Changing an antibody's interface with succinate dehydrogenase assembly factor 2

The starting design is an antibody Fv set against helices and loops of mitochondrial succinate dehydrogenase assembly factor 2 from Caenorhabditis briggsae. All structures and binding effects here are computed, not measured.

Target: MTTLLGPITRRFLSATQIARSLTRAEVPGEQLDAKRARLLYQSKKRGILENDILLGNFAEENLKKMSEPELKAYDKLINGEHMEWDLFYYLSNKKTPPEDVEKCSVYQKVKKFVDEKRVPRS

Starting design: VH: EVQLVQSGAEVKKPGSSVKVSCKASGYTFDDDSVSWVRQAPGQGLEWMGEINTFLDMIYYAQKFQGRVTITADESTSTAYMELSSLRSEDTAVYYCARYLFPEAYSLYWGQGTLVTVSS VL: NFMLTQPHSVSESPGKTVTISCTRSSGSIDDNYVQWYQQRPGSAPTTVIYRDSKRPSGVPDRFSGSIDSSSNSASLTISGLKTEDEADYYCQSVDISEFTRVFGGGTKLTVL

Predicted starting complex, target first:
């Protein structure tokens, strides 16, 4: 499986510029509203179209309601050391997530959101 | 070589339905997303809906909600679009477009299927 | 929930450079990736740009895509124009809140 994840290197930039990388984001001194804006942008631009849709839609409905610990957990989930394809396979039921992902309450919220949108096939 | 082959042209009467197929060949079937886009004569591209087979999700453009049904048969790598209650304004070329490599945004397009609705 | 607006037509001479704009009506152009499609007369569309600026295999590097956040627009730039570039060009993005694909109205490129 080939992944389209980009380079790791980052600099201080606007929320949009920061979020264009698919690698882990480190933004020293980031305020909570800035973190929400960054995570929303990053959720919409994953580099795998289906993750853009799933995570972008989840983020639009949920980020404003999430506590700071939940936002930190979400940040780790979507910007962590997982390959982008791994997250896609977890959400699509094609791969079992590792125990630490499975136990993450934010992951469970994302998974429920995705599962509620599924339809039966003929 | 990846190919998307659509079913042949159809002539339909108002009030009837049409079902267009889109078969992928030339690669091992993977889960993918299939969009349906139409183009009336001399007009631009109009998105109708999409089936996402790897997540079991179906999306419809609001304009077509209630008239369009999109399905897929993964065993034959074929997607279908059925449009009901046809009107003369539905005369168009109907395209399927598929992601053949799930990590890419690039859509590969079928050859199109002309559907003509006339009395 | 948003529209993508393109000029109806553009024209330019062979060998020159043309830029086709795609302006998003609401929300930010930066929110979602932009694709560009070429449709020659009588043919199905083909992808020339995806993810704002990437070229599929087989698309010449004289095709380039860019985003201008200040004008809320995407652009397709074709340098070294050839007569075979004469076609209709469509931009496309995704409305995540509506789970829909949004196409621009299309631009007819004439190569004089």
């Amino acid at each position: 499986m080939t992944t389209l994840l980009g380079p790791i290197t980052r600099r201080f930039l606007s929320a949009t510029q920061i979020a264009r990388s698919l690698t882990r984001a480190e933004v020293p001194g980031e305020q909570l509203d800035a973190k929400r804006a960054r995570l929303l942008y990053q959720s919409k631009k994953r580099g795998i179209l289906e993750n853009d849709i799933l995570l972008g839609n989840f983020a639009e409905e949920n980020l404003k309601k999430m506590s700071e610990p939940e936002l930190k957990a979400y940040d780790k989930l979507i910007n962590g050391e997982h390959m982008e394809w791994d997250l896609f396979y977890y959400l699509s039921n094609k791969k079992t997530p590792p125990e630490d992902v499975e136990k993450c309450s934010v992951y469970q919220k994302v998974k429920k959101f995705v599962d509620e949108k599924r339809v039966p096939r003929s | 070589e990846v190919q998307l082959v659509q079913s042949g042209a159809e002539v339909k009467k108002p009030g009837s339905s049409v079902k267009v197929s889109c078969k992928a060949s030339g690669y091992t079937f993977d889960d993918d997303s299939v969009s349906w886009v139409r183009q009336a004569p001399g007009q631009g591209l109009e998105w109708m809906g999409e089936i996402n087979t790897f997540l079991d999700m179906i999306y419809y453009a609001q304009k077509f909600q209630g008239r369009v049904t999109i399905t897929a048969d993964e065993s034959t790598s074929t997607a279908y679009m059925e449009l009901s209650s046809l009107r003369s304004e539905d005369t168009a070329v109907y395209y399927c477009a598929r992601y053949l490599f799930p990590e890419a945004y690039s859509l590969y397009w079928g050859q199109g299927t002309l559907v003509t609705v006339s009395s | 929930n948003f529209m993508l607006t393109q000029p109806h037509s553009v024209s330019e001479s062979p060998g020159k450079t043309v830029t086709i704009s795609c302006t998003r009506s609401s929300g930010s152009i930066d929110d979602n990736y932009v694709q560009w499609y070429q449709q020659r007369p009588g043919s199905a569309p083909t992808t020339v740009i995806y993810r704002d600026s990437k070229r599929p295999s087989g698309v010449p590097d004289r095709f380039s895509g860019s985003i201008d956040s200040s004008s809320n627009s995407a652009s397709l730039t074709i340098s070294g124009l050839k007569t075979e570039d004469e076609a209709d060009y469509y931009c496309q993005s995704v409305d995540i809140s509506e789970f829909t694909r949004v196409f621009g109205g299309g631009t007819k490129l004439t190569v004089l």

Numbering is sequential along each chain, and binder residues are labelled heavy or light. In CDR-H2, heavy L55 nestles among target E50, L54, F88 and S92, while heavy D56 pairs backbones with target V119. CDR-H3 covers target G47 to L49 and W85, and light-chain aspartates meet target R20, K44 and K45. Each design modifies the best so far, called the incumbent, and its changes carry forward only if it takes over.

With heavy P to W at position 102, heavy Y to F at 105 and light D to K at 30, the binder likely ranks below the incumbent. Both heavy positions lose their contacts, including a hydrogen bond to target D52. The lysine gives up a salt bridge to target R20. Any of these losses could matter.

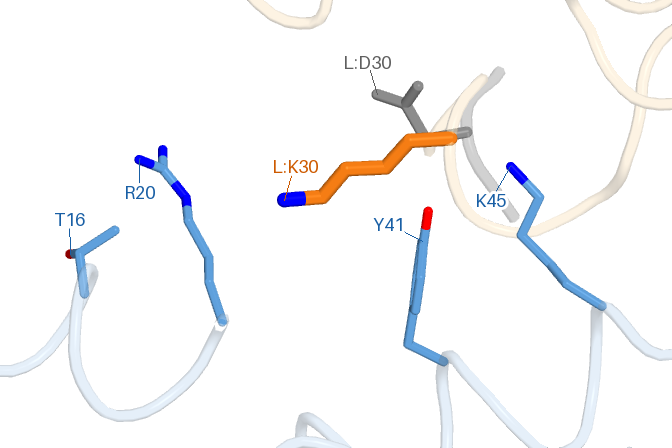
Light D to K at 30 (old side chain gray, new orange), with target R20, Y41 and K45 in blue. The close-ups each come from a single predicted structure, whose polar contacts are dashed; the discussion ignores those that don't recur across predictions.

For the design with heavy D to Q at position 31, heavy E to Q at 103 and light I to Q at 96, binding probably stays about level. Heavy Q31 hydrogen-bonds to target Y89, but the pose shifts and the backbone pairing with target V119 goes, perhaps cancelling the gain.

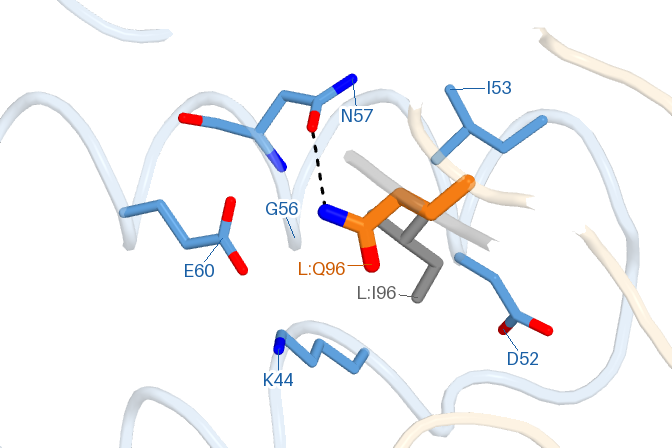
Light I to Q at 96, with target K44, I53 and N57.

If heavy F to H at position 101, heavy A to P at 104 and light T to N at 100 are introduced, the target is predicted to find a looser partner. Both heavy residues now reach target W85, but the binder moves and loses hydrogen bonds to target E50 and R118, which may be worth more.

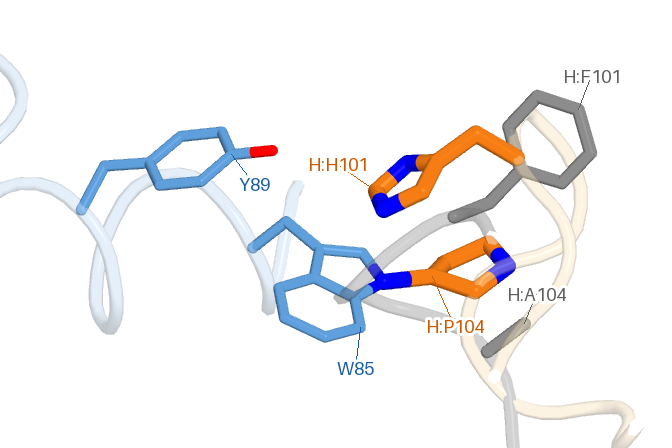
Heavy F to H at 101 and A to P at 104, with target W85 and Y89.

With heavy D to Q at position 56, Y to W at 99 and P to Y at 102, the binder likely falls far below the incumbent. No reliable pose emerges. Removing the charge that pairs with target R121, or crowding target L49 and W85, are possible causes.

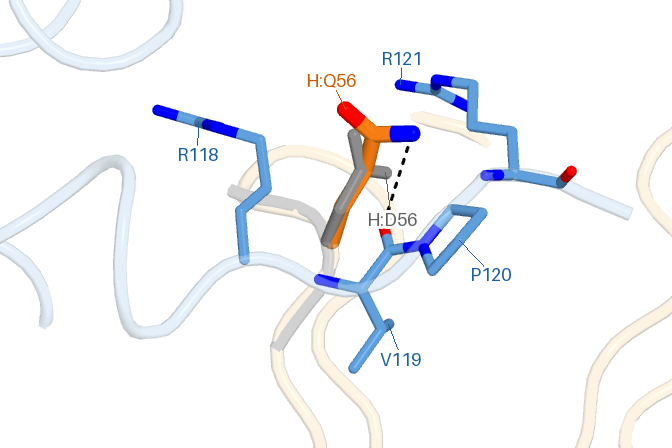
Heavy D to Q at 56, with target V119 and R121.

For heavy M to Y at position 57 and P to W at 102, binding probably changes little. The tryptophan spans target W85 and Y89, so bulk can fit there. The tyrosine gains target E50 but gives up the flexible methionine's reach to target V114, K117 and R118.

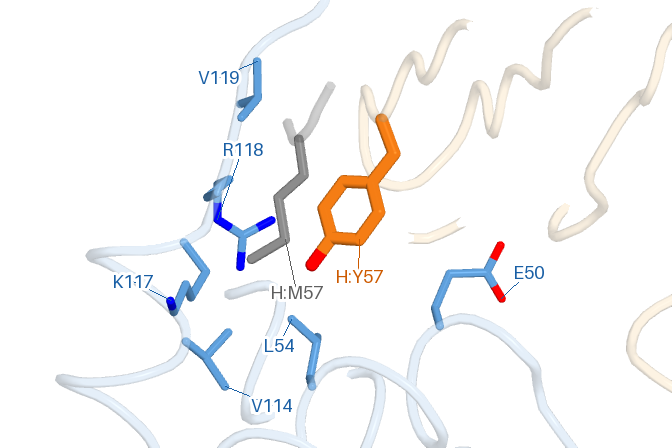
Heavy M to Y at 57, with target E50, L54 and V114.

If heavy D to I at position 56 is made alone, the target is expected to hold the binder about as tightly. The bonds to target V119 and R121 disappear, but in the shifted pose heavy D30 forms a salt bridge with target K94, which may compensate.

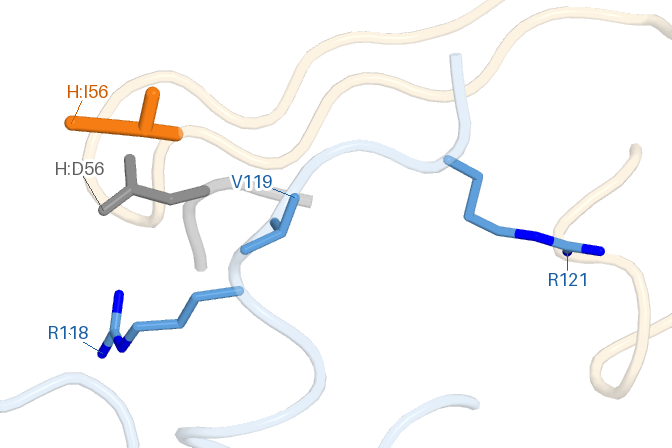
Heavy D to I at 56, with target R118, V119 and R121.

With heavy T to E at position 53, heavy Y to K at 105 and light D to Y at 52, the binder likely ranks far lower. Its placement is too uncertain to show why. The changes do remove a ring from target G47 to L49 and an acidic partner from target K45.

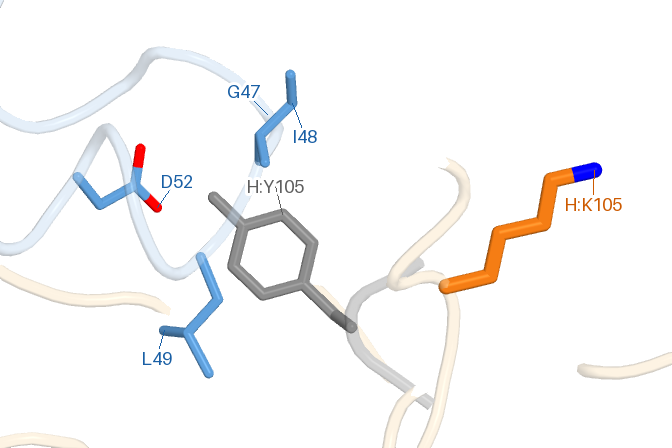
Heavy Y to K at 105, with target G47, I48, L49 and D52.

For heavy D to W at position 31, heavy F to H at 54 and light I to W at 96, binding probably deteriorates sharply. Again the pose is unresolved. The tryptophans may be too bulky, or histidine a poor match for hydrophobic target F88.

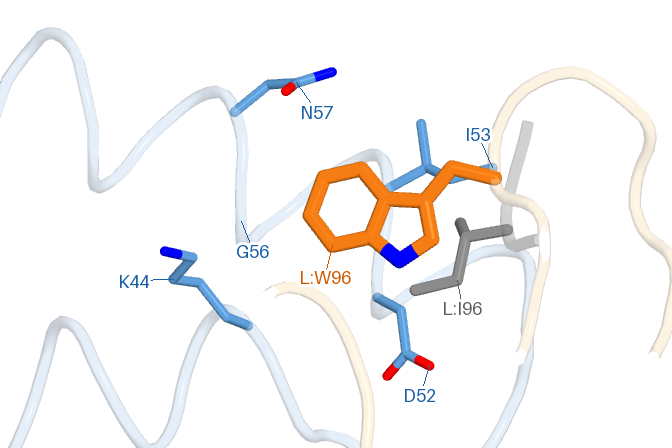
Light I to W at 96, with target K44, G56 and N57.

If heavy L to Y at position 55 is introduced, the target is predicted to find a slightly tighter partner. The ring keeps leucine's contacts and extends to target L91 and V114, while the hydroxyl bonds to target N51. Tyrosine seems to suit this hydrophobic pocket with a polar edge, although the pose also shifts. This design becomes the incumbent.

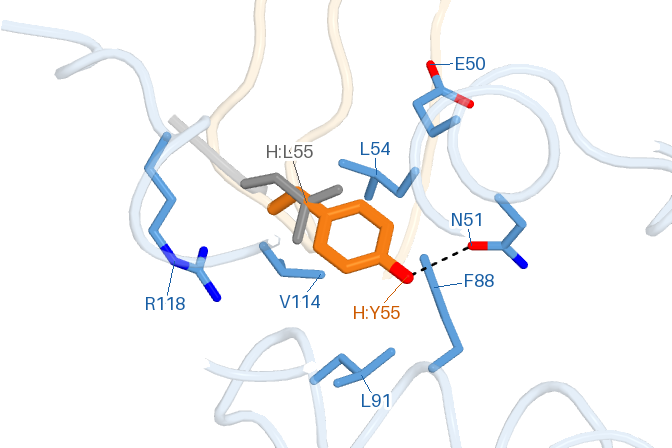
Heavy L to Y at 55, with target N51, F88, L91 and V114.

With heavy M to F at position 57, heavy Y to R at 99 and light F to Y at 99, the binder likely ranks alongside the incumbent. The phenylalanine adds target V114 and the arginine pairs with target E50, but heavy Y55 loses its bond to target N51, possibly an even trade.

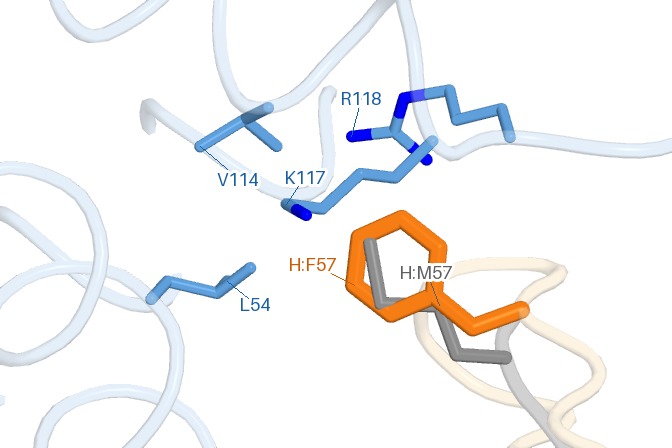
Heavy M to F at 57, with target L54, V114, K117 and R118.

For heavy Y to M at position 99 and light Y to E at 33, binding probably weakens greatly. The methionine only grazes target I48, where the ring rested. The glutamate lies near target D52, suggesting repulsion, and the salt bridge from light D52 to target K45 breaks.

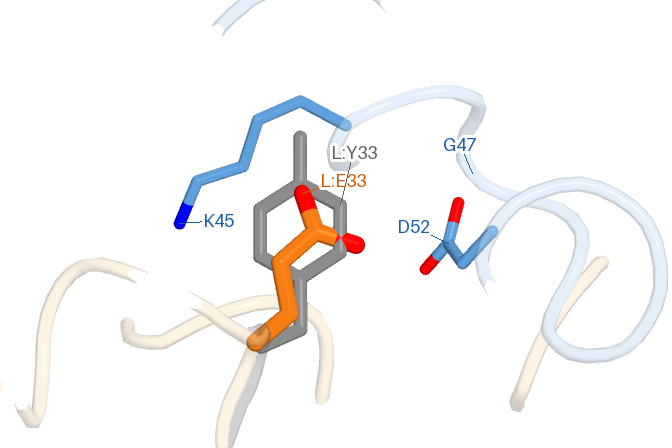
Light Y to E at 33, with target K45, G47 and D52.

If heavy D to S at position 30 and light Y to F at 33 are built in, the target is expected to find a tighter partner. Light F33 lies along target K45 and G47 and adds R46, while heavy position 30 has no lasting contact before or after. So small a difference does not clearly explain the gain. Both changes carry forward.

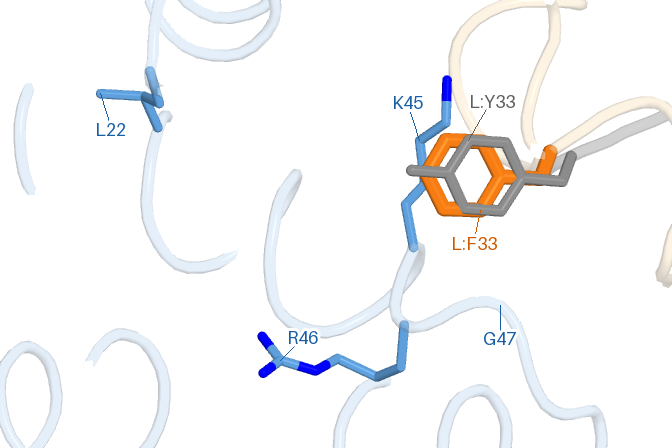
Light Y to F at 33, with target K45, R46 and G47.

With heavy N to S at position 52, heavy A to P at 104 and light F to E at 99, the binder likely ranks above the incumbent and replaces it. The serine preserves a hydrogen bond to target E50, and the glutamate still touches target I53. The proline adds target W85 and may stiffen its loop, though it also appears in an earlier, lower-ranked design and cannot take the credit alone.

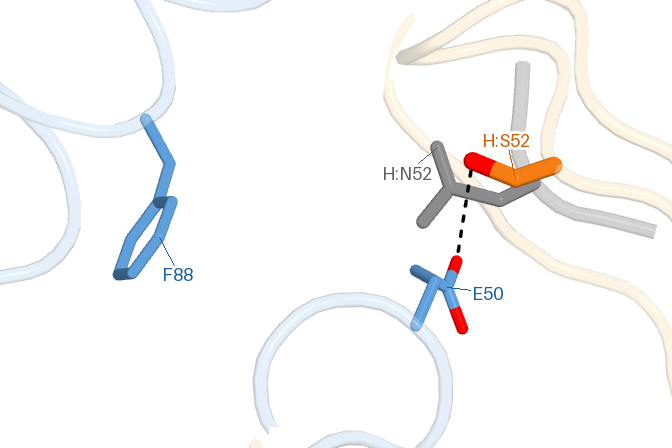
Heavy N to S at 52, with target E50 and F88.

For heavy E to R at position 50, binding probably remains much the same. A like-charge encounter with target E50 becomes a salt bridge. However, the pose shifts and heavy S33 and S52 lose their hydrogen bonds to that glutamate, plausibly offsetting the benefit.

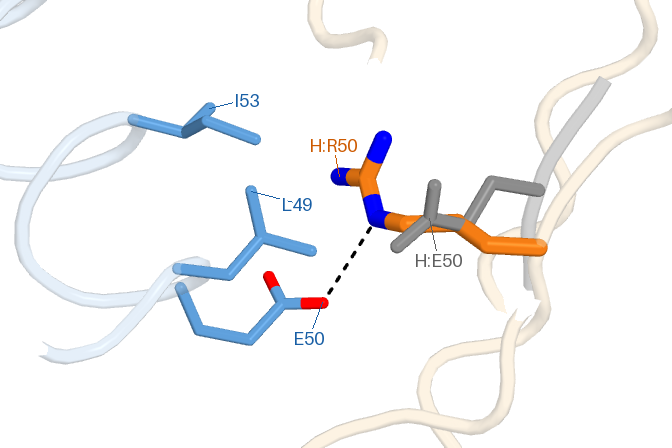
Heavy E to R at 50, with target L49, E50 and I53.

If light F to Y at position 33, K to E at 54 and T to G at 100 are introduced, the target is predicted to find a looser partner. Local contacts hardly change and do not explain this. Farther away, heavy Y55 loses touch with target L91 and V114.

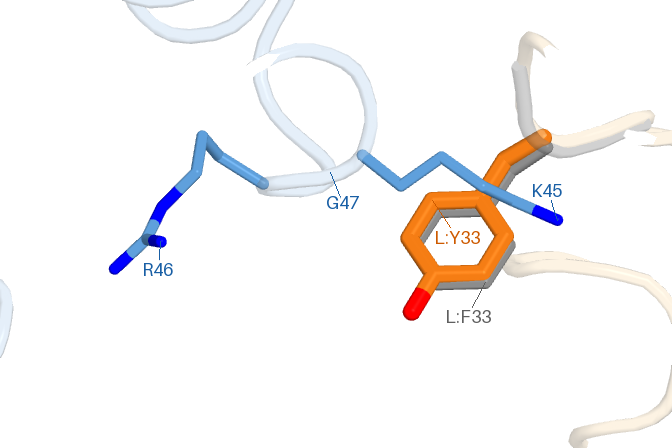
Light F to Y at 33, with target K45, R46 and G47.

With heavy Y to S at position 105, light D to Q at 31 and light V to H at 94, the binder likely outranks the incumbent. The serine lets go of the target, and the glutamine forfeits a salt bridge to target K44. The histidine keeps target L49, adds I48 and hydrogen-bonds to target D52, seemingly filling the role heavy Y105 has in the starting design. All three changes stay.

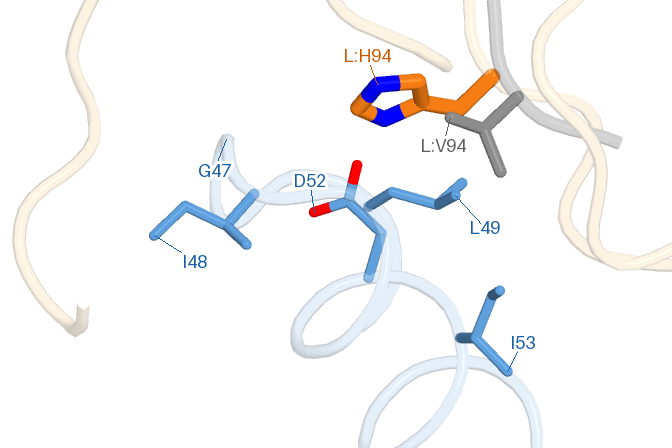
Light V to H at 94, with target I48, L49 and D52.

This design is the best overall, with a confidently modelled interface and far better predicted binding than the start. Its new residues are heavy S30, S52, Y55, P104 and S105, and light Q31, F33, H94 and E99.

Final design: VH: EVQLVQSGAEVKKPGSSVKVSCKASGYTFSDDSVSWVRQAPGQGLEWMGEISTFYDMIYYAQKFQGRVTITADESTSTAYMELSSLRSEDTAVYYCARYLFPEPSSLYWGQGTLVTVSS VL: NFMLTQPHSVSESPGKTVTISCTRSSGSIDQNFVQWYQQRPGSAPTTVIYRDSKRPSGVPDRFSGSIDSSSNSASLTISGLKTEDEADYYCQSHDISEETRVFGGGTKLTVL

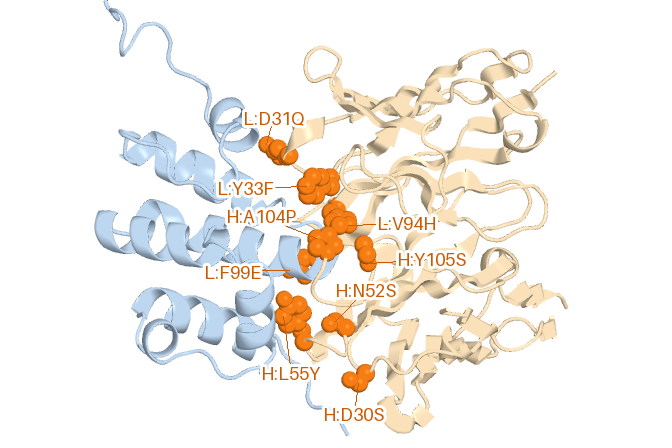
The final complex, with the target pale blue, the binder pale orange and changed side chains as orange spheres.

The predictions favor tyrosine at heavy 55, packing on target L54 and L91 and bonding to N51. This slight gain is the only one traced to a single change. Around it, hydrophobic residues at heavy 54, 57 and 58 cover target F88, V114 and V119, prolines at heavy 102 and 104 meet target W85, and hydroxyls at heavy 33 and 99 bond to target E50. On the light chain, the favored design has acids at 30 and 52 for target R20 and K45, phenylalanine at 33 along target K45 to G47, and a hydrogen-bonding ring at 94 for target D52.

With less certainty, because the changes come in groups, the predictions disfavor an acid at light 33, removing the acids at light 30 or 52, and adding several large aromatics while altering other contacts. A new salt bridge or ring contact appears to add little when it costs existing hydrogen bonds.